# Designing a minibinder for RNA 2',3'-cyclic phosphodiesterase

The target is RNA 2',3'-cyclic phosphodiesterase from a Patescibacteria bacterium.

Target sequence: MRLFIAIPVPADLHRYCRQLQSRFDGLKNVNDFHLTLQFLGDDIENPDQIIDALSQIKFGPFEIEMGDALPFGPKNEPRGVWIECKENSALNQLAGQVRQTLAPLGYESDKPFRAHITLGRYKLPPKINPKKVSGTPHYFRVDHFELIQSHLEEGGPRYKVLQKFLVNQG

Starting binder sequence: QQREENEKELKRLDRQQDRVDEKLEELLGSGFTEDDFANASPEEAAAIRQLMEEKRQLRKRRLAVLAR

Backbone model:
Amino acid sequence: MRLFIAIPVPADLHRYCRQLQSRFDGLKNVNDFHLTLQFLGDDIENPDQIIDALSQIKFGPFEIEMGDALPFGPKNEPRGVWIECKENSALNQLAGQVRQTLAPLGYESDKPFRAHITLGRYKLPPKINPKKVSGTPHYFRVDHFELIQSHLEEGGPRYKVLQKFLVNQG
Amino acid sequence: QQREENEKELKRLDRQQDRVDEKLEELLGSGFTEDDFANASPEEAAAIRQLMEEKRQLRKRRLAVLAR
């Protein structure tokens, strides 16, 4: 199984994300918008230990502010475009909890967490290097995160939510 | 015939490129970019360079099919 942990972008922001996608010629758009907390790998046979560990995480609700849309990758070979999210201490704490909880299971990462929402990827380099598009103020409330299975299909990745992890209400 | 064969090859190249992009995302982690190699070990940096080269070769093959 190919698995990752993410916060879904709520449906009421999908139109805004699609408007940003339209600003980038030649971009192969993603169909699902999410903020990845951690990627777990391709060769996971049984998610039960991951689900049990993640179920122990306690967190409160918070908001994420969406920032600018900009290209990522080498300067003359952009890989795609993503939205950079604004700095957020509660988001950084949740990402840290996920990392700490999964490390004993062998899912370690020492890389810095950088919050982003992928808009799309380039199959061919664009003829004109894409430019940053300034975002307008858009926010969404986080009250859960998800363990997601990814399947590569002809039309691109397909996602299945394996488990939803709700905020703790006190 | 040739058109159908070209379309099948383009779809195959798309899946291979999607796989390379997924491997790059695994190595780079959430939010880590190729421009931020300072956080990569020598082994990780070599793996990233190899995957980027593979991606460039897949793009060359795609352009060759499109030129037919």

All structures and binding effects described here are computed predictions, and none has been measured.

## Design 1

Problem: What happens when the starting binder takes E26→D in helix 1 and L66→N in helix 3?

Solution: By the model, it is less likely to bind, so the starting sequence remains the parent. Binder E26 forms a salt bridge with target R2 while lying near the like-charged target D42, and binder L66 grazes target L124. The mutant cannot be placed reliably, so its contacts are unknown. The shorter aspartate may struggle to reach R2, but either mutation could be responsible.

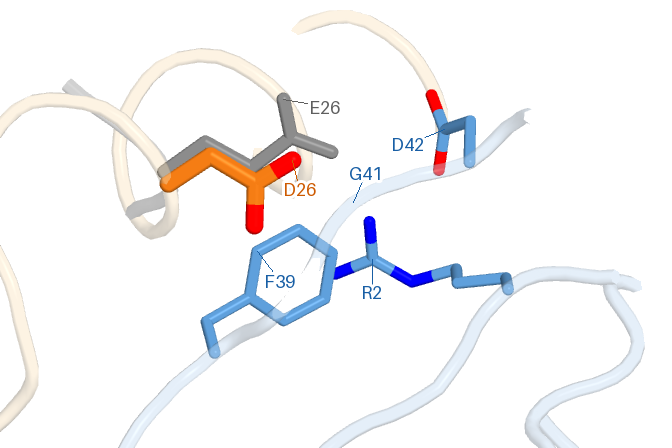
E26→D is overlaid on the parent's pose near target R2, F39, G41 and D42, with the old side chain gray, the new one orange and target residues blue. The close-ups each come from a single predicted structure, whose polar contacts are dashed; the description keeps to bonds found in a majority of the models.

## Design 2

Problem: How does the binder fare with G31→W in the loop after helix 1 and K55→M in helix 3?

Solution: The model rates it far more likely to bind, and it becomes the parent sequence. Binder G31 makes backbone hydrogen bonds to target R114 and H116, whereas tryptophan rests against target K111. Binder K55 sits near target R79, positive beside positive. Methionine removes that pairing without making a lasting contact of its own.

Elsewhere, binder D21 gains a salt bridge with R79 and binder F32 a backbone hydrogen bond with target G73, while binder L27 loses its bond to K111. Charge relief and added nonpolar surface are both plausible causes, and this design cannot separate them.

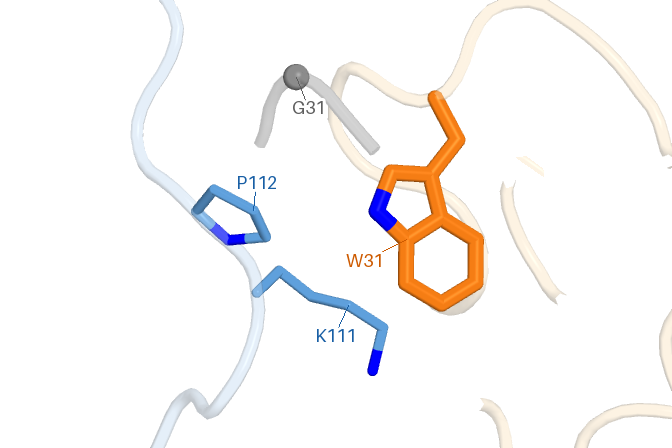
G31→W is shown beside target K111 and P112, with the old binder overlaid on the new pose.

## Design 3

Problem: What does D18→G, in binder helix 1, do on its own?

Solution: Binding becomes far less likely in the model, and the parent sequence stays. The aspartate forms a salt bridge with target K123 and lies against target L152. Glycine loses the bridge and only brushes L152. Binder D14 picks up a bridge to K123, but that evidently does not compensate. The cost probably reflects the lost side-chain contacts, and perhaps glycine's tendency to loosen a helix.

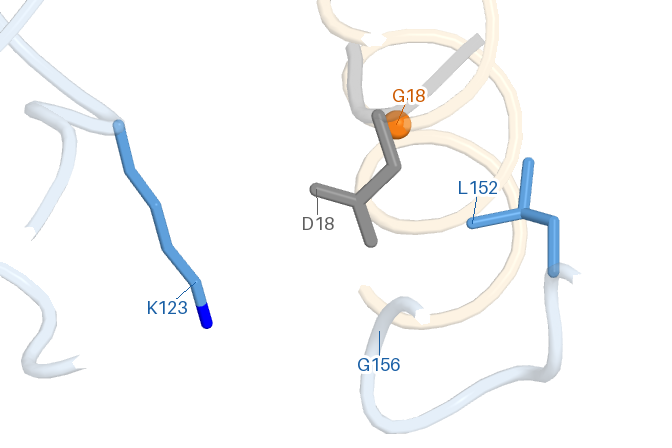
D18→G is shown with target K123, L152 and G156.

## Design 4

Problem: What follows from pairing E22→Q in helix 1 with T33→R in the loop?

Solution: The predicted chance of binding is about the same, so neither is kept. Binder Q22 retains the glutamate's contact with target R2 and L152 but gives up its salt bridge and backbone hydrogen bond to R2. Binder T33 only skims target G73. Arginine reaches target W82 and bridges to target E84, but also approaches the positive target R114. These gains and losses may cancel.

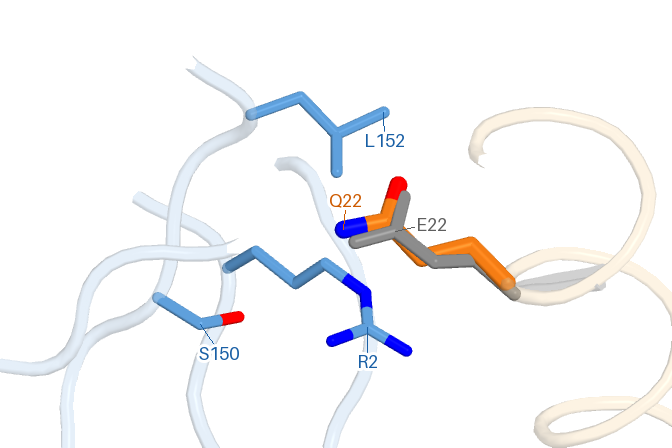
E22→Q is shown with target R2, S150 and L152.

## Design 5

Problem: What if E22→Q comes with R59→Q in helix 3?

Solution: This design is more likely to bind, by the model, and becomes the parent sequence. Binder Q22 again touches target R2 and L152 without a salt bridge. Binder Q59 loses the arginine's hydrogen bonds to the backbone of target P78 and Y122 but stays against target L124 and P125. Binder W31 now meets target F72 and W82, and binder R15 meets target E153.

A neutral residue at 59 may suit a region flanked by the positive target R79 and K123. Design 4 hints that position 22 is not the main cause, but neither mutation is tested alone.

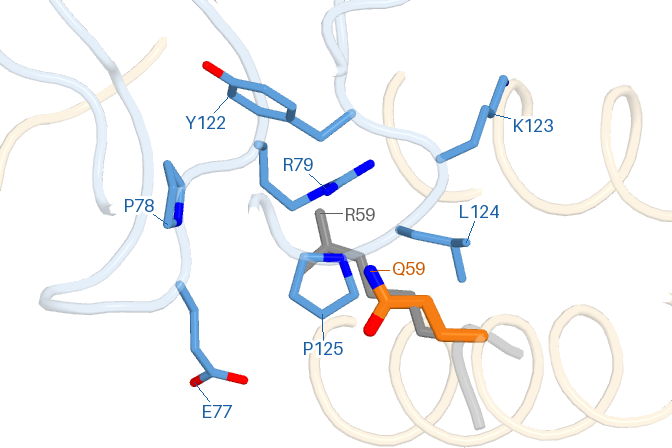
R59→Q is shown among target E77, P78, R79, Y122, K123, L124 and P125.

## Design 6

Problem: How do G29→A in the loop and M52→Y in helix 3 affect the binder?

Solution: Together they make binding less likely, by the model, and both are dropped. Binder residue 29 touches the target only lightly as either glycine or alanine. Binder M52 fits against target P74, E77 and R79, while tyrosine keeps only P74 and R79. Binder W31 also loses target F72 and W82. A rigid ring at 52 or a less flexible loop at 29 could be disturbing the fit.

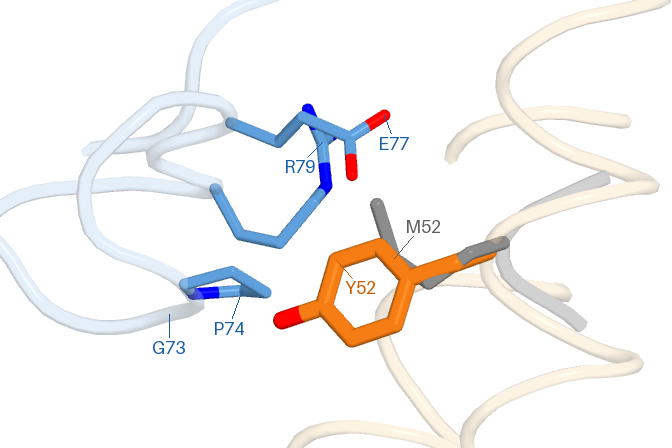
M52→Y is shown with target G73, P74, E77 and R79.

## Design 7

Problem: What is the effect of Q17→K in helix 1 together with R62→W in helix 3?

Solution: The model finds this pair less likely to bind, leaving the parent sequence in place. Binder K17 keeps the glutamine's hydrogen bond to the backbone of target K123 but no longer nestles against that residue. Binder R62 touches target K123 and L124, and tryptophan only L124. Binder D14 loses its backbone bond to K123 too. The looser hold on this lysine may explain the result, though the blame cannot be divided.

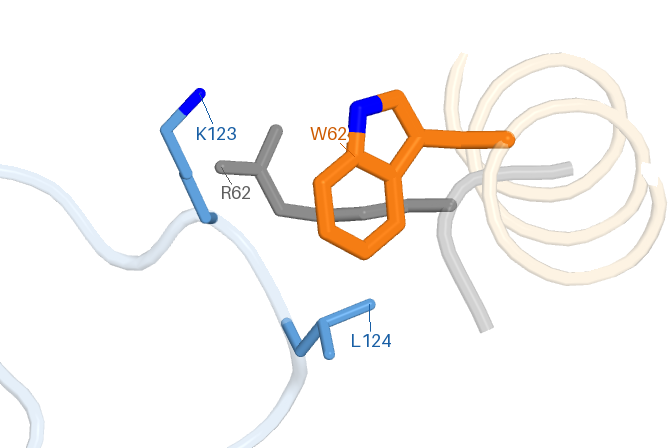
R62→W is shown beside target K123 and L124.

## Design 8

Problem: Does F37→I, in binder helix 2, change the prediction?

Solution: The design is about as likely to bind as its parent, by the model, and is not adopted. The phenylalanine has no persistent target contact in this parent, while isoleucine touches target P74. Binder W31 meanwhile trades target F72 for R114. Either hydrophobic side chain seems acceptable at 37.

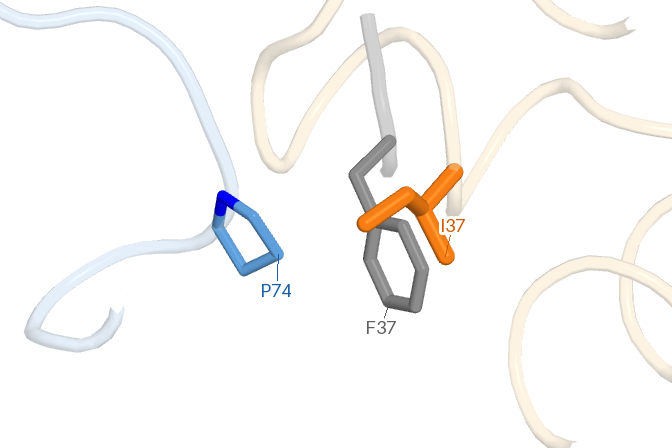
F37→I is shown next to target P74.

## Design 9

Problem: What do K11→R in helix 1 and S30→M in the loop bring?

Solution: They leave the modelled likelihood of binding essentially unchanged, and the parent sequence stands. Arginine at binder 11 preserves the lysine's salt bridge with target E154. Binder S30 grazes target W82, R114 and H116, while methionine settles against target T36, F113 and H116. The contacts do not explain why this fuller fit brings no gain.

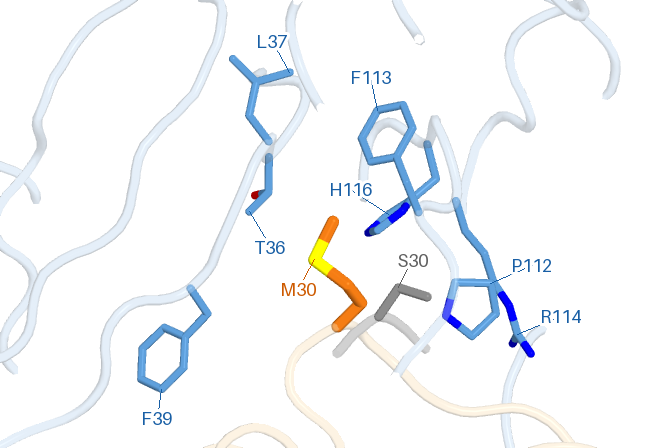
S30→M is shown with target T36, L37, F39, P112, F113, R114 and H116.

## Design 10

Problem: What happens with F32→Y alone, in the binder loop?

Solution: The model sees binding as about equally likely, so phenylalanine stays. Both rings lie against target G73 and P74, and both residues make a backbone hydrogen bond with G73. A few contacts elsewhere lapse, including binder W31 with target F72. The added hydroxyl appears to offer nothing useful.

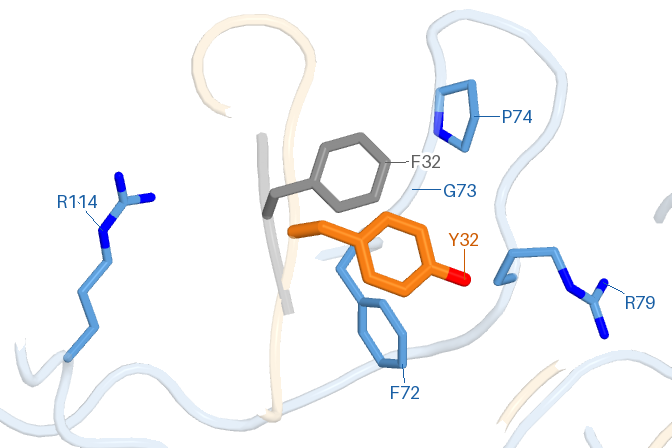
F32→Y is shown with target F72, G73, P74, R79 and R114.

## Design 11

Problem: How does the binder respond to W31→P in the loop?

Solution: With proline it is more likely to bind, by the model, and this becomes the parent sequence. The tryptophan lies against target F72, R79 and W82. Proline keeps F72 and W82, adds target R114 and H116, and makes a backbone hydrogen bond to R114.

Its neighbours gain too: binder L27 and S30 form backbone hydrogen bonds to target K111 and H116 respectively, and binder F32 reaches F72. Proline may combine nonpolar contact, which tryptophan offers, with backbone bonding like that of the original glycine, while also stiffening the loop.

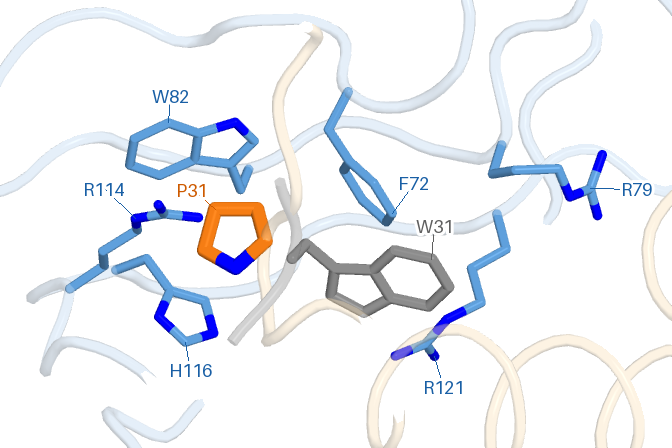
W31→P is shown among target F72, R79, W82, R114, H116 and R121.

## Design 12

Problem: What comes of D14→E in helix 1 with I48→A in helix 3?

Solution: Binding is neither clearly more nor less likely in the model, and neither mutation is carried forward. Binder E14 keeps the aspartate's salt bridge with target K28 and its contact with target K123, but loses the backbone bond to K123. Binder residue 48 stays clear of the target in both forms. Keeping the negative charge at 14 may be enough.

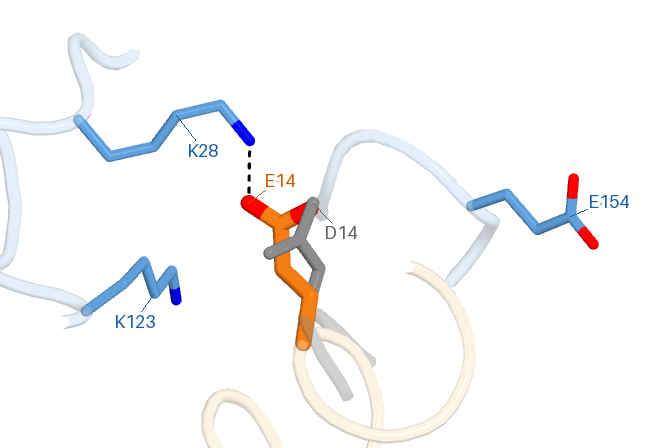
D14→E is shown with target K28, K123 and E154.

## Design 13

Problem: How does K11→R in helix 1 fare alongside S30→L in the loop?

Solution: The model again gives about the same chance of binding, so the parent sequence is retained. In this parent, binder K11 simply touches target E154, and arginine adds a salt bridge. Binder L30 keeps the backbone bond to target H116 but swaps serine's side-chain hydrogen bond for contact with target F72 and H116. That may be a roughly even exchange.

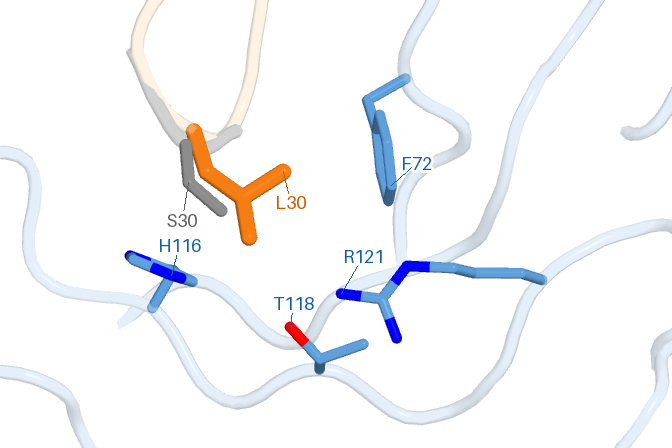
S30→L is shown with target F72, H116, T118 and R121.

## Design 14

Problem: What do D21→P in helix 1 and Q59→R in helix 3 do together?

Solution: The design is far less likely to bind, by the model, and is set aside. In the parent, binder D21 bridges to target R79 and lies against target R121, while binder Q59 touches target P125. No dependable placement emerges for the mutant. Proline removes the negative charge and probably distorts the helix. It is the likelier culprit, since earlier designs hold a pose with R59, although the arginine may add to the cost.

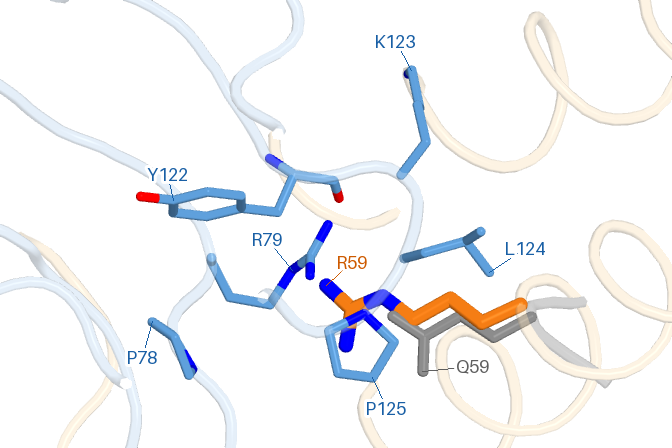
Q59→R is overlaid on the parent's pose near target P78, R79, Y122, K123, L124 and P125.

## Design 15

Problem: What if S30→L in the loop is paired with R15→Y in helix 1?

Solution: The predicted likelihood of binding hardly moves, and the parent sequence is kept. Binder R15 touches target E153, and tyrosine extends that contact to target L152. Binder L30 again trades a side-chain hydrogen bond to target H116 for contact with F72 and H116. Both positions appear tolerant.

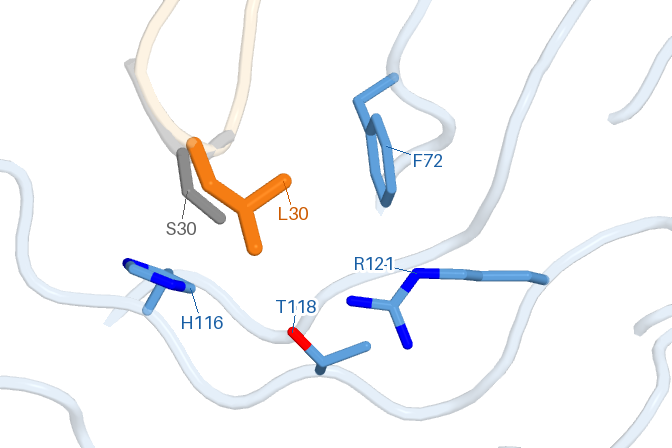
S30→L is shown beside target F72, H116, T118 and R121.

## Design 16

Problem: What results from L27→V in helix 1 and F32→Y in the loop?

Solution: By the model, this design is about as likely to bind as the parent sequence, which stays. Binder V27 preserves the hydrogen bond to target K111, understandably, since it comes from the backbone. Binder Y32 keeps contact with target F72 and G73 but loses target R79 and the backbone bond with G73. The contacts alone do not show why these losses cost so little.

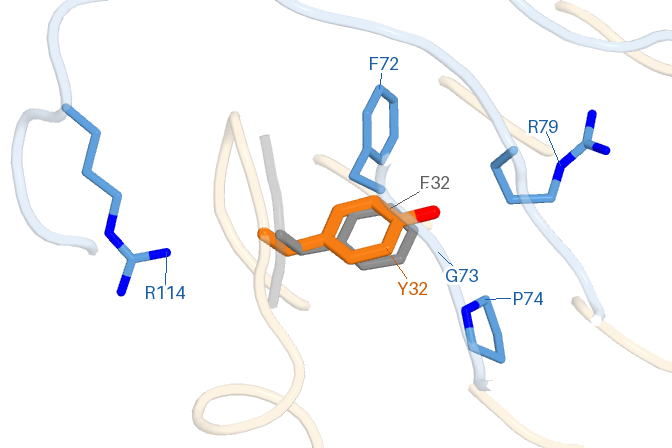
F32→Y is shown among target F72, G73, P74, R79 and R114.

## What this target wants

The best binder is design 11, which carries E22→Q, G31→P, K55→M and R59→Q. By the model, it is far more likely to bind than the starting sequence.

Final binder sequence: QQREENEKELKRLDRQQDRVDQKLEELLGSPFTEDDFANASPEEAAAIRQLMEEMRQLQKRRLAVLAR

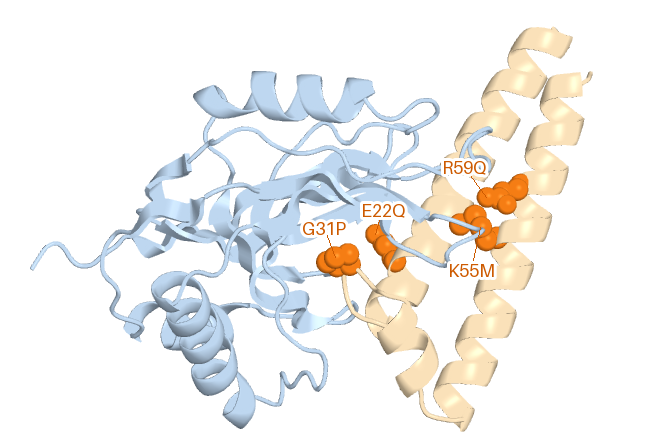
The whole final complex is shown with the target pale blue, the binder pale orange and the side chains that differ from the start as orange spheres.

Along helix 1, the predictions favor acidic side chains facing the target's positive residues: binder D14 with target K28, D18 with K123, D21 with R79, E25 with R121 and E26 with R2. The evidence is most direct for D18. Position 14 accepts either acid, and position 22 can be neutral.

In the loop, they favor proline at binder 31, against target F72, W82, R114 and H116, with an aromatic neighbour at 32. On helix 3, they lean toward uncharged M55 by target R79 and Q59 by target P125, though each arrives with a partner mutation. They also support keeping binder Q17 and R62 around target K123, and binder M52 against target P74 and E77.

The predictions argue most strongly against glycine at binder 18 and against proline at 21 paired with arginine at 59. They also disfavor the pairs E26→D with L66→N, G29→A with M52→Y, and Q17→K with R62→W. Extra contacts at binder 11, 15, 30, 33 and 37 bring no clear predicted gain in the designs tried.